Nanobody replacements against a YdhG-like protein

A phenylalanine on one helix, next to a histidine, marks the site where a nanobody is modelled on this YdhG-like domain-containing protein from unclassified Chloroflexota. All complexes here are predicted, and every effect on binding is inferred from those models, not measured.

Target: MNTHSITSGYSEEIRSLFDAARKRILDILPDCKEEWDFQAGLLGFCLADGYKGTIFTLMPAKGHVTFGFYNGGSLSDPHHLLEGTGKVHRHIKLRTVEQLNSAGFFHLLVTALDASKVRLGV

Starting nanobody: QVQLVESGGGSVQPGESLRLSCQASGRSFNILMMAWYRQAPGKQRELVARIFGDGYTGYGDSAWGRFTISRDNTRNTVYLQMTSLNVEDTAVYYCNGYVTGPSDPDRIYRYWGRGTQVTVSS

Computed backbone of the complex, before any changes:
């Protein structure tokens, strides 16, 4: 199965940003399971089976890549990067590689990973 | 390539203090985060404390109010000052670090030390 099929209809800039975000997650979490959801148009990053096992999601959009955080409403977010009003999920709209490389984004990734490991018992 | 070397472990009595050190060595690397984790026999590894490149710190529940993480950037060394130690602090303490690599500055590399034993017994 082609790992880029959900990005094939998007600009080269969006495909490149999606790939950069995916690589950043795998640098931090090399043992996660990637789950492609072609109906929803997103890539999930999971430490356990089932919906609750998902930690991050990546979804391409016309002008950004949506970087999703499971249970993001309960995460420490000292740089106020998280967006959304749902009960559980939060996200960041990535528009540049510089956002991905920022100190605040890195803080949030590591915080989310540790919180997810505690939640999942892994 | 970066190496993380812990020191300062040993045996102490309840109520005493220890200072752990972790020195990062290698060629021109940027340290994004250094952390201490611990693992007691039969338990999962848990976060003790972390310090980011910008100086922001975080603590696990077990360390709150008793342990302090600090760093010396001139020596690429991170310290864990542990006070009011009790038997439940007996564990192997591991240094963990995230750095950027010299050949791909957008990639993050994760390193672990071999650990240092802390034993608290009367």
């Amino acid at each position: 199965m082609n790992t880029h099929s959900i990005t094939s209809g998007y600009s080269e800039e969006i495909r490149s940003l999606f790939d950069a975000a995916r690589k950043r997650i795998l640098d931090i979490l090399p043992d996660c399971k990637e789950e492609w959801d072609f109906q929803a148009g997103l890539l999930g990053f999971c430490l356990a089976d089932g919906y609750k096992g998902t930690i991050f999601t990546l979804m391409p959009a016309k002008g950004h890549v949506t970087f999703g955080f499971y249970n993001g409403g309960s995460l420490s977010d000292p740089h106020h990067l998280l967006e959304g009003t749902g009960k559980v999920h939060r996200h960041i709209k990535l528009r540049t590689v510089e956002q991905l490389n920022s100190a605040g984004f890195f803080h949030l990734l590591v915080t989310a990973l540790d919180a997810s490991k505690v939640r999942l018992g892994v | 390539q970066v190496q993380l070397v812990e020191s300062g472990g040993g045996s102490v009595q309840p109520g005493e203090s220890l200072r752990l050190s972790c020195q990062a060595s290698g060629r021109s690397f940027n340290i994004l985060m250094m952390a201490w984790y611990r693992q007691a026999p039969g338990k999962q590894r848990e976060l003790v404390a972390r310090i980011f490149g910008d100086g922001y710190t975080g603590y696990g529940d077990s360390a709150w109010g008793r342990f302090t993480i600090s760093r010396d950037n001139t020596r690429n060394t991170v310290y864990l000052q542990m006070t009011s130690l009790n038997v439940e602090d007996t564990a192997v303490y591991y240094c963990n670090g995230y750095v950027t690599g010299p050949s791909d500055p957008d990639r993050i590399y994760r390193y672990w030390g071999r650990g240092t034993q802390v034993t608290v017994s009367s």

Numbering is sequential along each chain, not by an antibody scheme. Replacements are always in the nanobody, and each mutant is built on and compared with the incumbent, the best design so far.

1. Q: In CDR1, L32 packs on target F106, and in CDR2, F52 lies against target F106 and H107. What does L32→T + F52→E do? A: Predicted affinity falls sharply. No reliable pose emerges. Putting polar groups against the target's phenylalanine probably costs hydrophobic packing, though the two effects cannot be separated.

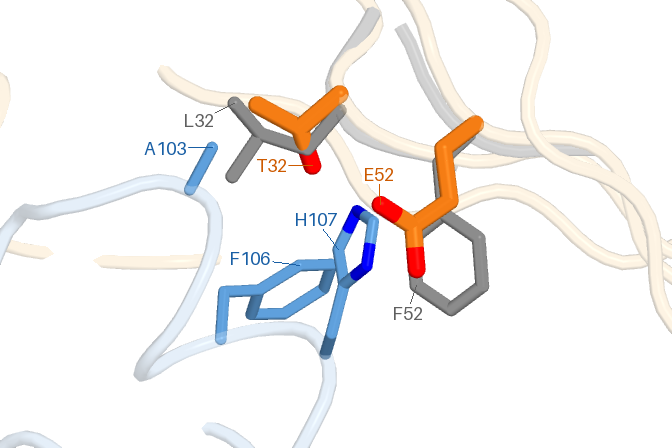
L32→T + F52→E laid onto the incumbent's pose near target A103, F106 and H107, with old side chains gray, new ones orange and target residues blue. Here and below, any dashes link polar atoms that lie close in one sampled model; only those that persist from model to model count as bonds in the text.

2. Q: What if F52→L alone changes the residue facing target F106 and H107? A: It is computed to be unfavorable, and the nanobody's placement becomes uncertain. Leucine is hydrophobic too, so the position seems to need the size or flat face of phenylalanine.

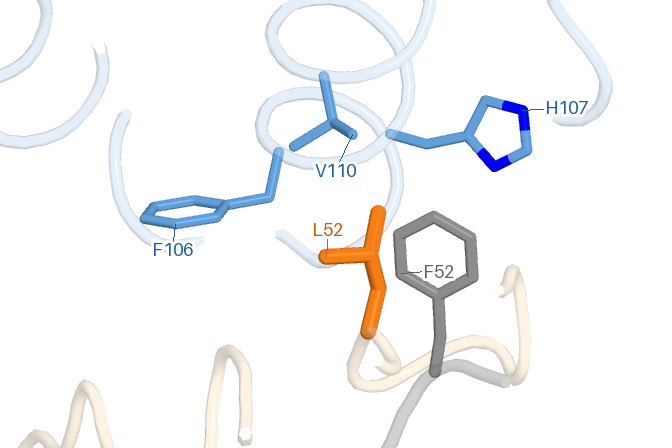
F52→L beside target F106, H107 and V110.

3. Q: Nanobody S28 has no lasting contact. In CDR3, Y98 packs on target I28 and F106, while R110 hydrogen-bonds to the backbone of target I28, touches target P30 and sits near the like charge of target K117. How does S28→I + Y98→W + R110→K fare? A: Predicted affinity rises, making this the incumbent. W98 keeps the tyrosine's partners, and neither new residue at 28 or 110 holds a contact. The pose shifts: nanobody D54 gains target H79 and H107, while framework Y37 and Q44 lose their hydrogen bonds. A broader ring or less charge repulsion may help, but no single replacement can be credited.

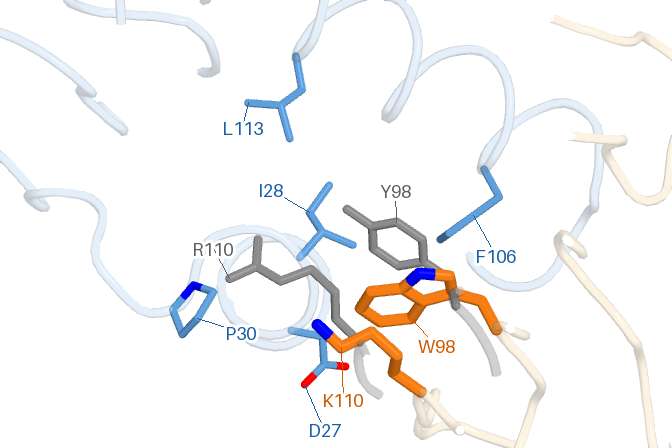
Y98→W and R110→K with target D27, I28, P30, F106 and L113.

4. Q: In CDR2, R50 forms a salt bridge with target D114, and G53 grazes target A103. What follows from R50→E + G53→D? A: The pair is computed to be strongly unfavorable, with no dependable pose. Glutamate would repel the arginine's former partner, and aspartate may crowd the space beside the glycine.

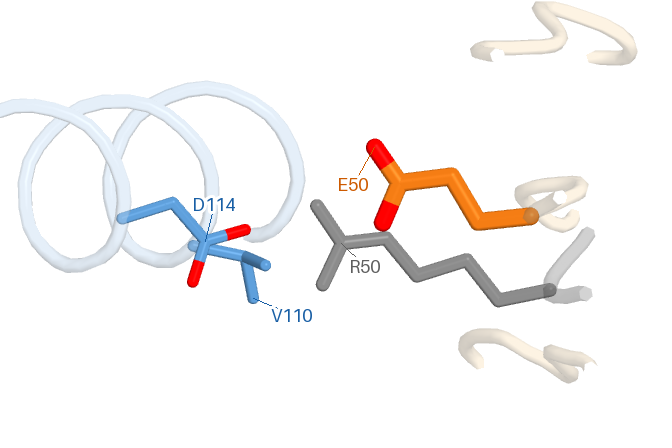
R50→E near target V110 and D114.

5. Q: F52 now touches target F106, H107 and V110, and CDR3's I108 packs on target R24, D27 and F106. What about F52→Y + I108→N? A: There is a steep fall in predicted affinity, and the complex cannot be modelled with confidence. Both replacements bring polar groups to the surface around target F106, and either could be responsible.

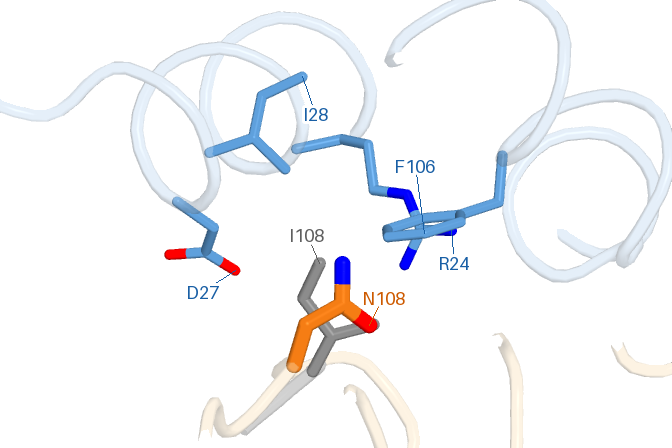
I108→N among target R24, D27, I28 and F106.

6. Q: Y56 in CDR2 rests on target P78 and H107, while G101 in CDR3 has no steady partner. What is the effect of Y56→F + G101→Y? A: This is computed to be favorable, and both replacements carry forward. F56 keeps the same partners, Y101 finds none, and nanobody R107 gains a salt bridge with target D27. The hydroxyl at 56 appears dispensable, and replacing glycine may steady CDR3, but neither change is isolated.

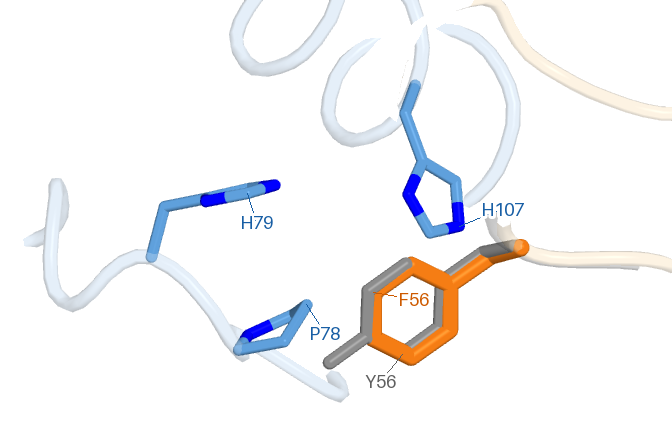
Y56→F beside target P78, H79 and H107.

7. Q: F56 packs on target P78 and H107, and the backbone of nanobody D106 hydrogen-bonds to target R24. How does F56→W + D106→G compare? A: Predicted affinity falls a long way. W56 keeps the same partners, but G106 only brushes target R24 and V97. Despite new contacts with target N101 and A103, nanobody R107 loses its salt bridge and I108 leaves target F106. Glycine may loosen CDR3, or the larger ring may nudge the nanobody aside.

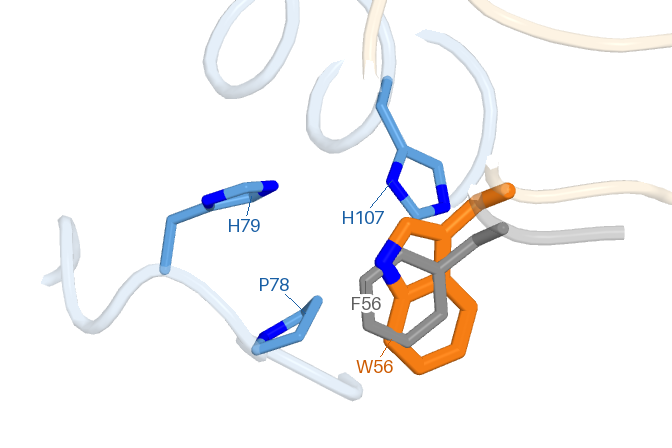
F56→W beside target P78, H79 and H107.

8. Q: Nanobody K110 makes no persistent contact. What does K110→D do? A: It is computed to be highly unfavorable and yields no trustworthy pose. Direct contacts do not explain this. Possibly the negative charge is unwelcome near a site carrying target D27 and D114.

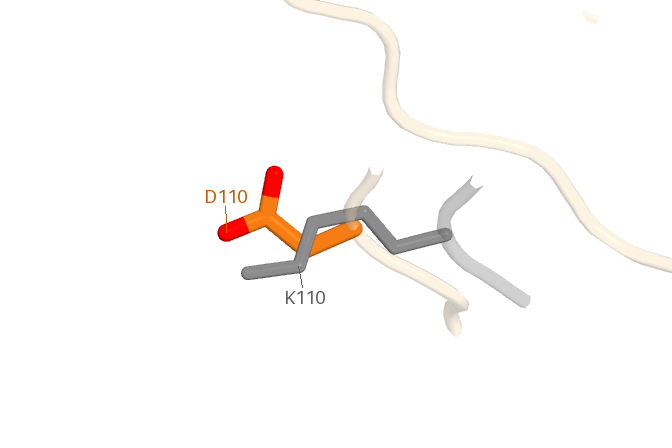
K110→D, with no target residue close enough to be drawn.

9. Q: Nanobody R107 forms a salt bridge with target D27. What happens with R107→V? A: Predicted affinity falls. Valine holds no contact, and a new hydrogen bond from nanobody K110 to the backbone of target D27 apparently cannot make up for the lost charge pair.

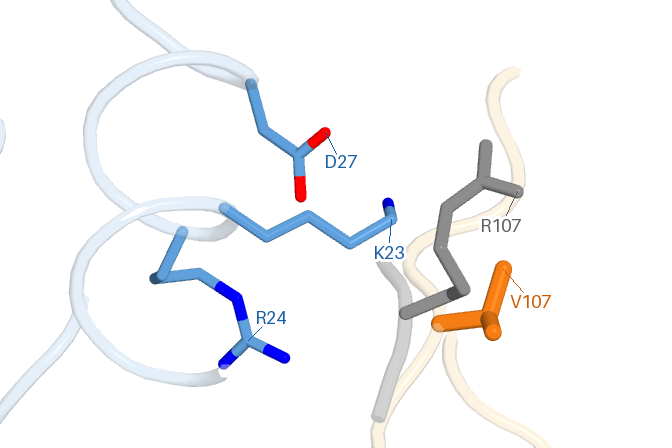
R107→V near target K23, R24 and D27.

10. Q: D54 in CDR2 packs against and hydrogen-bonds to target H79 and H107. How does D54→W fare? A: The replacement is computed to be very unfavorable, leaving the pose unresolved. Tryptophan cannot accept hydrogen bonds as a carboxylate does, and is probably too bulky beside the histidines.

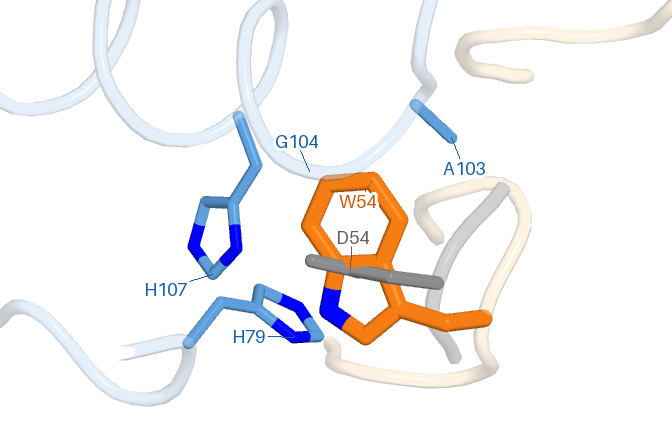
D54→W laid onto the incumbent's pose near target H79, A103, G104 and H107.

11. Q: Nanobody I28 and Y101 lack steady contacts, while F56 lies on target P78 and H107. What comes of I28→S + F56→Y + Y101→P? A: Predicted affinity falls markedly. Y56 keeps the same partners, and S28 and P101 have none. Nanobody R50 and K110 gain contacts, but D54 stops packing on the histidines and P105 loses its backbone hydrogen bond to target N101. Proline may reshape CDR3, although the two reversions could also contribute.

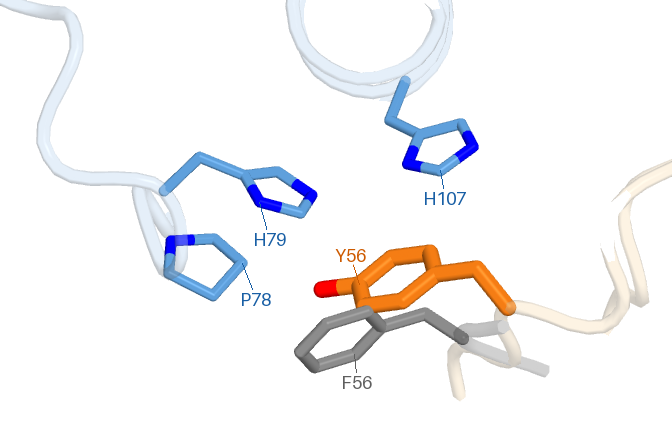
F56→Y beside target P78, H79 and H107.

12. Q: What does R50→Y do by itself, at the residue paired with target D114? A: It is computed to be strongly unfavorable, and no convincing pose remains. Together with the glutamate mutant, this suggests that the position needs a positive charge to meet the aspartate.

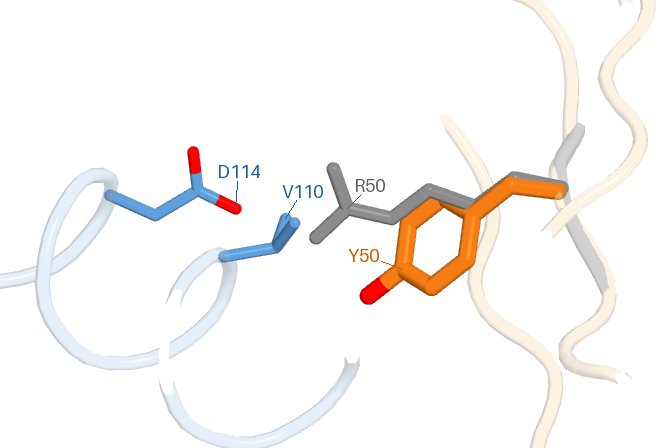
R50→Y laid onto the incumbent's pose near target V110 and D114.

13. Q: Nanobody D106 hydrogen-bonds to target R24 through its backbone. What is the result of D106→T? A: Predicted affinity rises, and the mutant becomes the incumbent. T106 keeps that bond and adds packing on target A20 and V97, while nanobody D54 reaches target A103. Threonine's methyl group probably suits this small nonpolar patch, which aspartate matches poorly and glycine cannot fill.

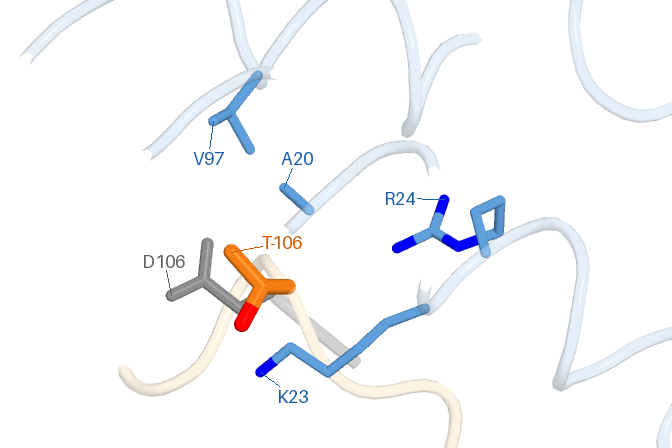
D106→T among target A20, K23, R24 and V97.

14. Q: F52 still packs on target F106, H107 and V110. How does F52→Q compare? A: A large fall in predicted affinity follows, with no settled pose. Glutamine is flexible and polar. Every mutant altering this position is consistent with a preference for a nonpolar aromatic ring.

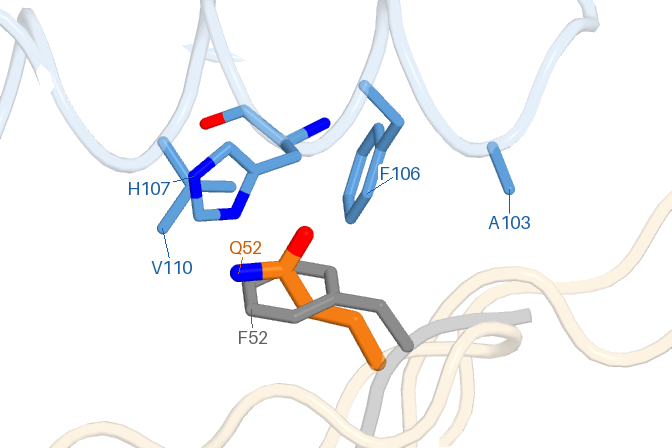
F52→Q beside target A103, F106, H107 and V110.

15. Q: L32 now touches target N101 and F106. What does L32→N do? A: It is computed to be favorable and joins the incumbent. N32 packs only on target F106, while nanobody D54 leaves target A103 and W98 leaves target D27. These contacts do not explain the gain. Still, a polar residue is tolerated here, which hints that F52→E was the greater problem in the first mutant.

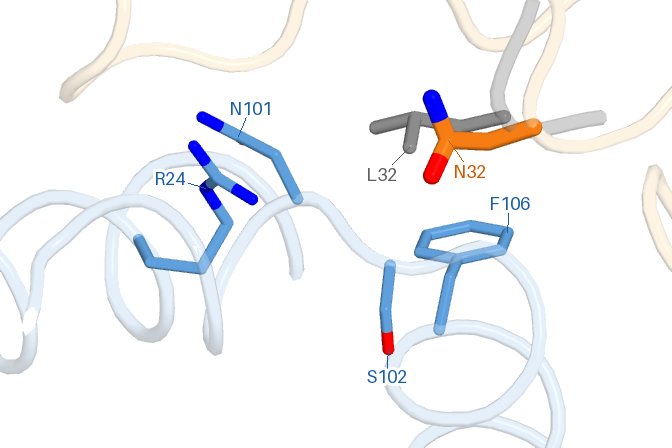
L32→N near target R24, N101, S102 and F106.

16. Q: F56 packs on target P78 and H107, and T100 in CDR3 lightly touches target R24 and N101. What about F56→L + T100→L? A: The combination is computed to be very unfavorable, and the pose is no longer reliable. Leucine may be a poor substitute for a ring against proline and histidine, or it may crowd position 100.

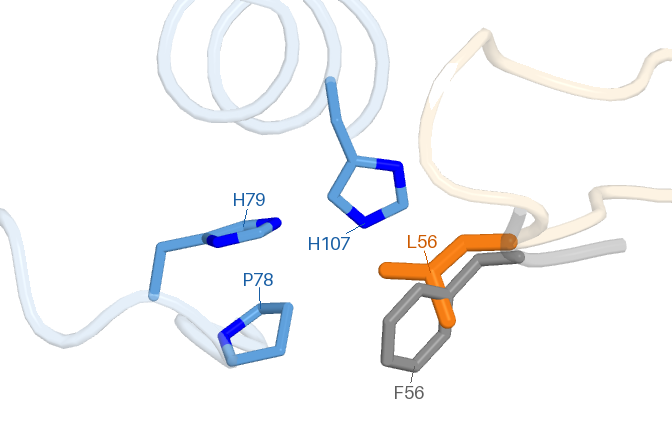
F56→L beside target P78, H79 and H107.

The best design is mutant 15, carrying S28→I + L32→N + Y56→F + Y98→W + G101→Y + D106→T + R110→K. Its interface is confidently modelled, and its predicted affinity is far above the starting nanobody's.

Final nanobody: QVQLVESGGGSVQPGESLRLSCQASGRIFNINMMAWYRQAPGKQRELVARIFGDGFTGYGDSAWGRFTISRDNTRNTVYLQMTSLNVEDTAVYYCNGWVTYPSDPTRIYKYWGRGTQVTVSS

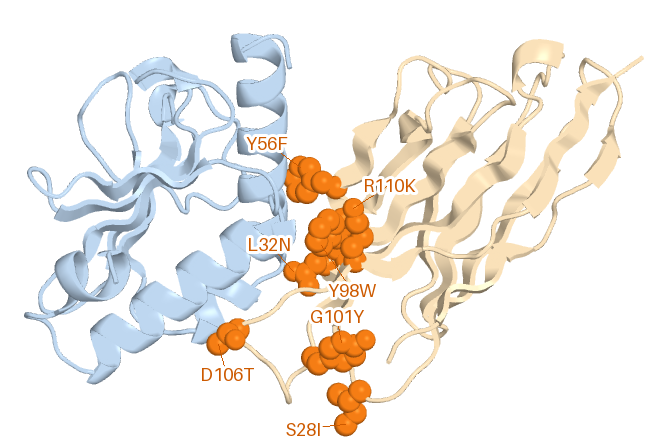
The whole final complex, with the target pale blue, the nanobody pale orange and side chains that differ from the start as orange spheres.

The predictions favor a hydrophobic core around target F106, built from nanobody M33, F52, W98 and I108, with asparagine acceptable alongside at 32. Nanobody position 52 does best as phenylalanine. An aromatic ring at 56 covers target P78 and H107, though it was never varied alone, and threonine at 106 suits target A20 and V97.

Around that core, the models favor arginines at nanobody 50 and 107 to pair with target D114 and D27, and aspartate at 54 to hydrogen-bond with target H79 and H107. They disfavor removing either arginine, an aliphatic or polar residue at nanobody 52, a bulky one at 54, and a negative charge at 110. Glycine at nanobody 106, proline at 101 and asparagine at 108 are also suspect, though each appears only alongside other replacements.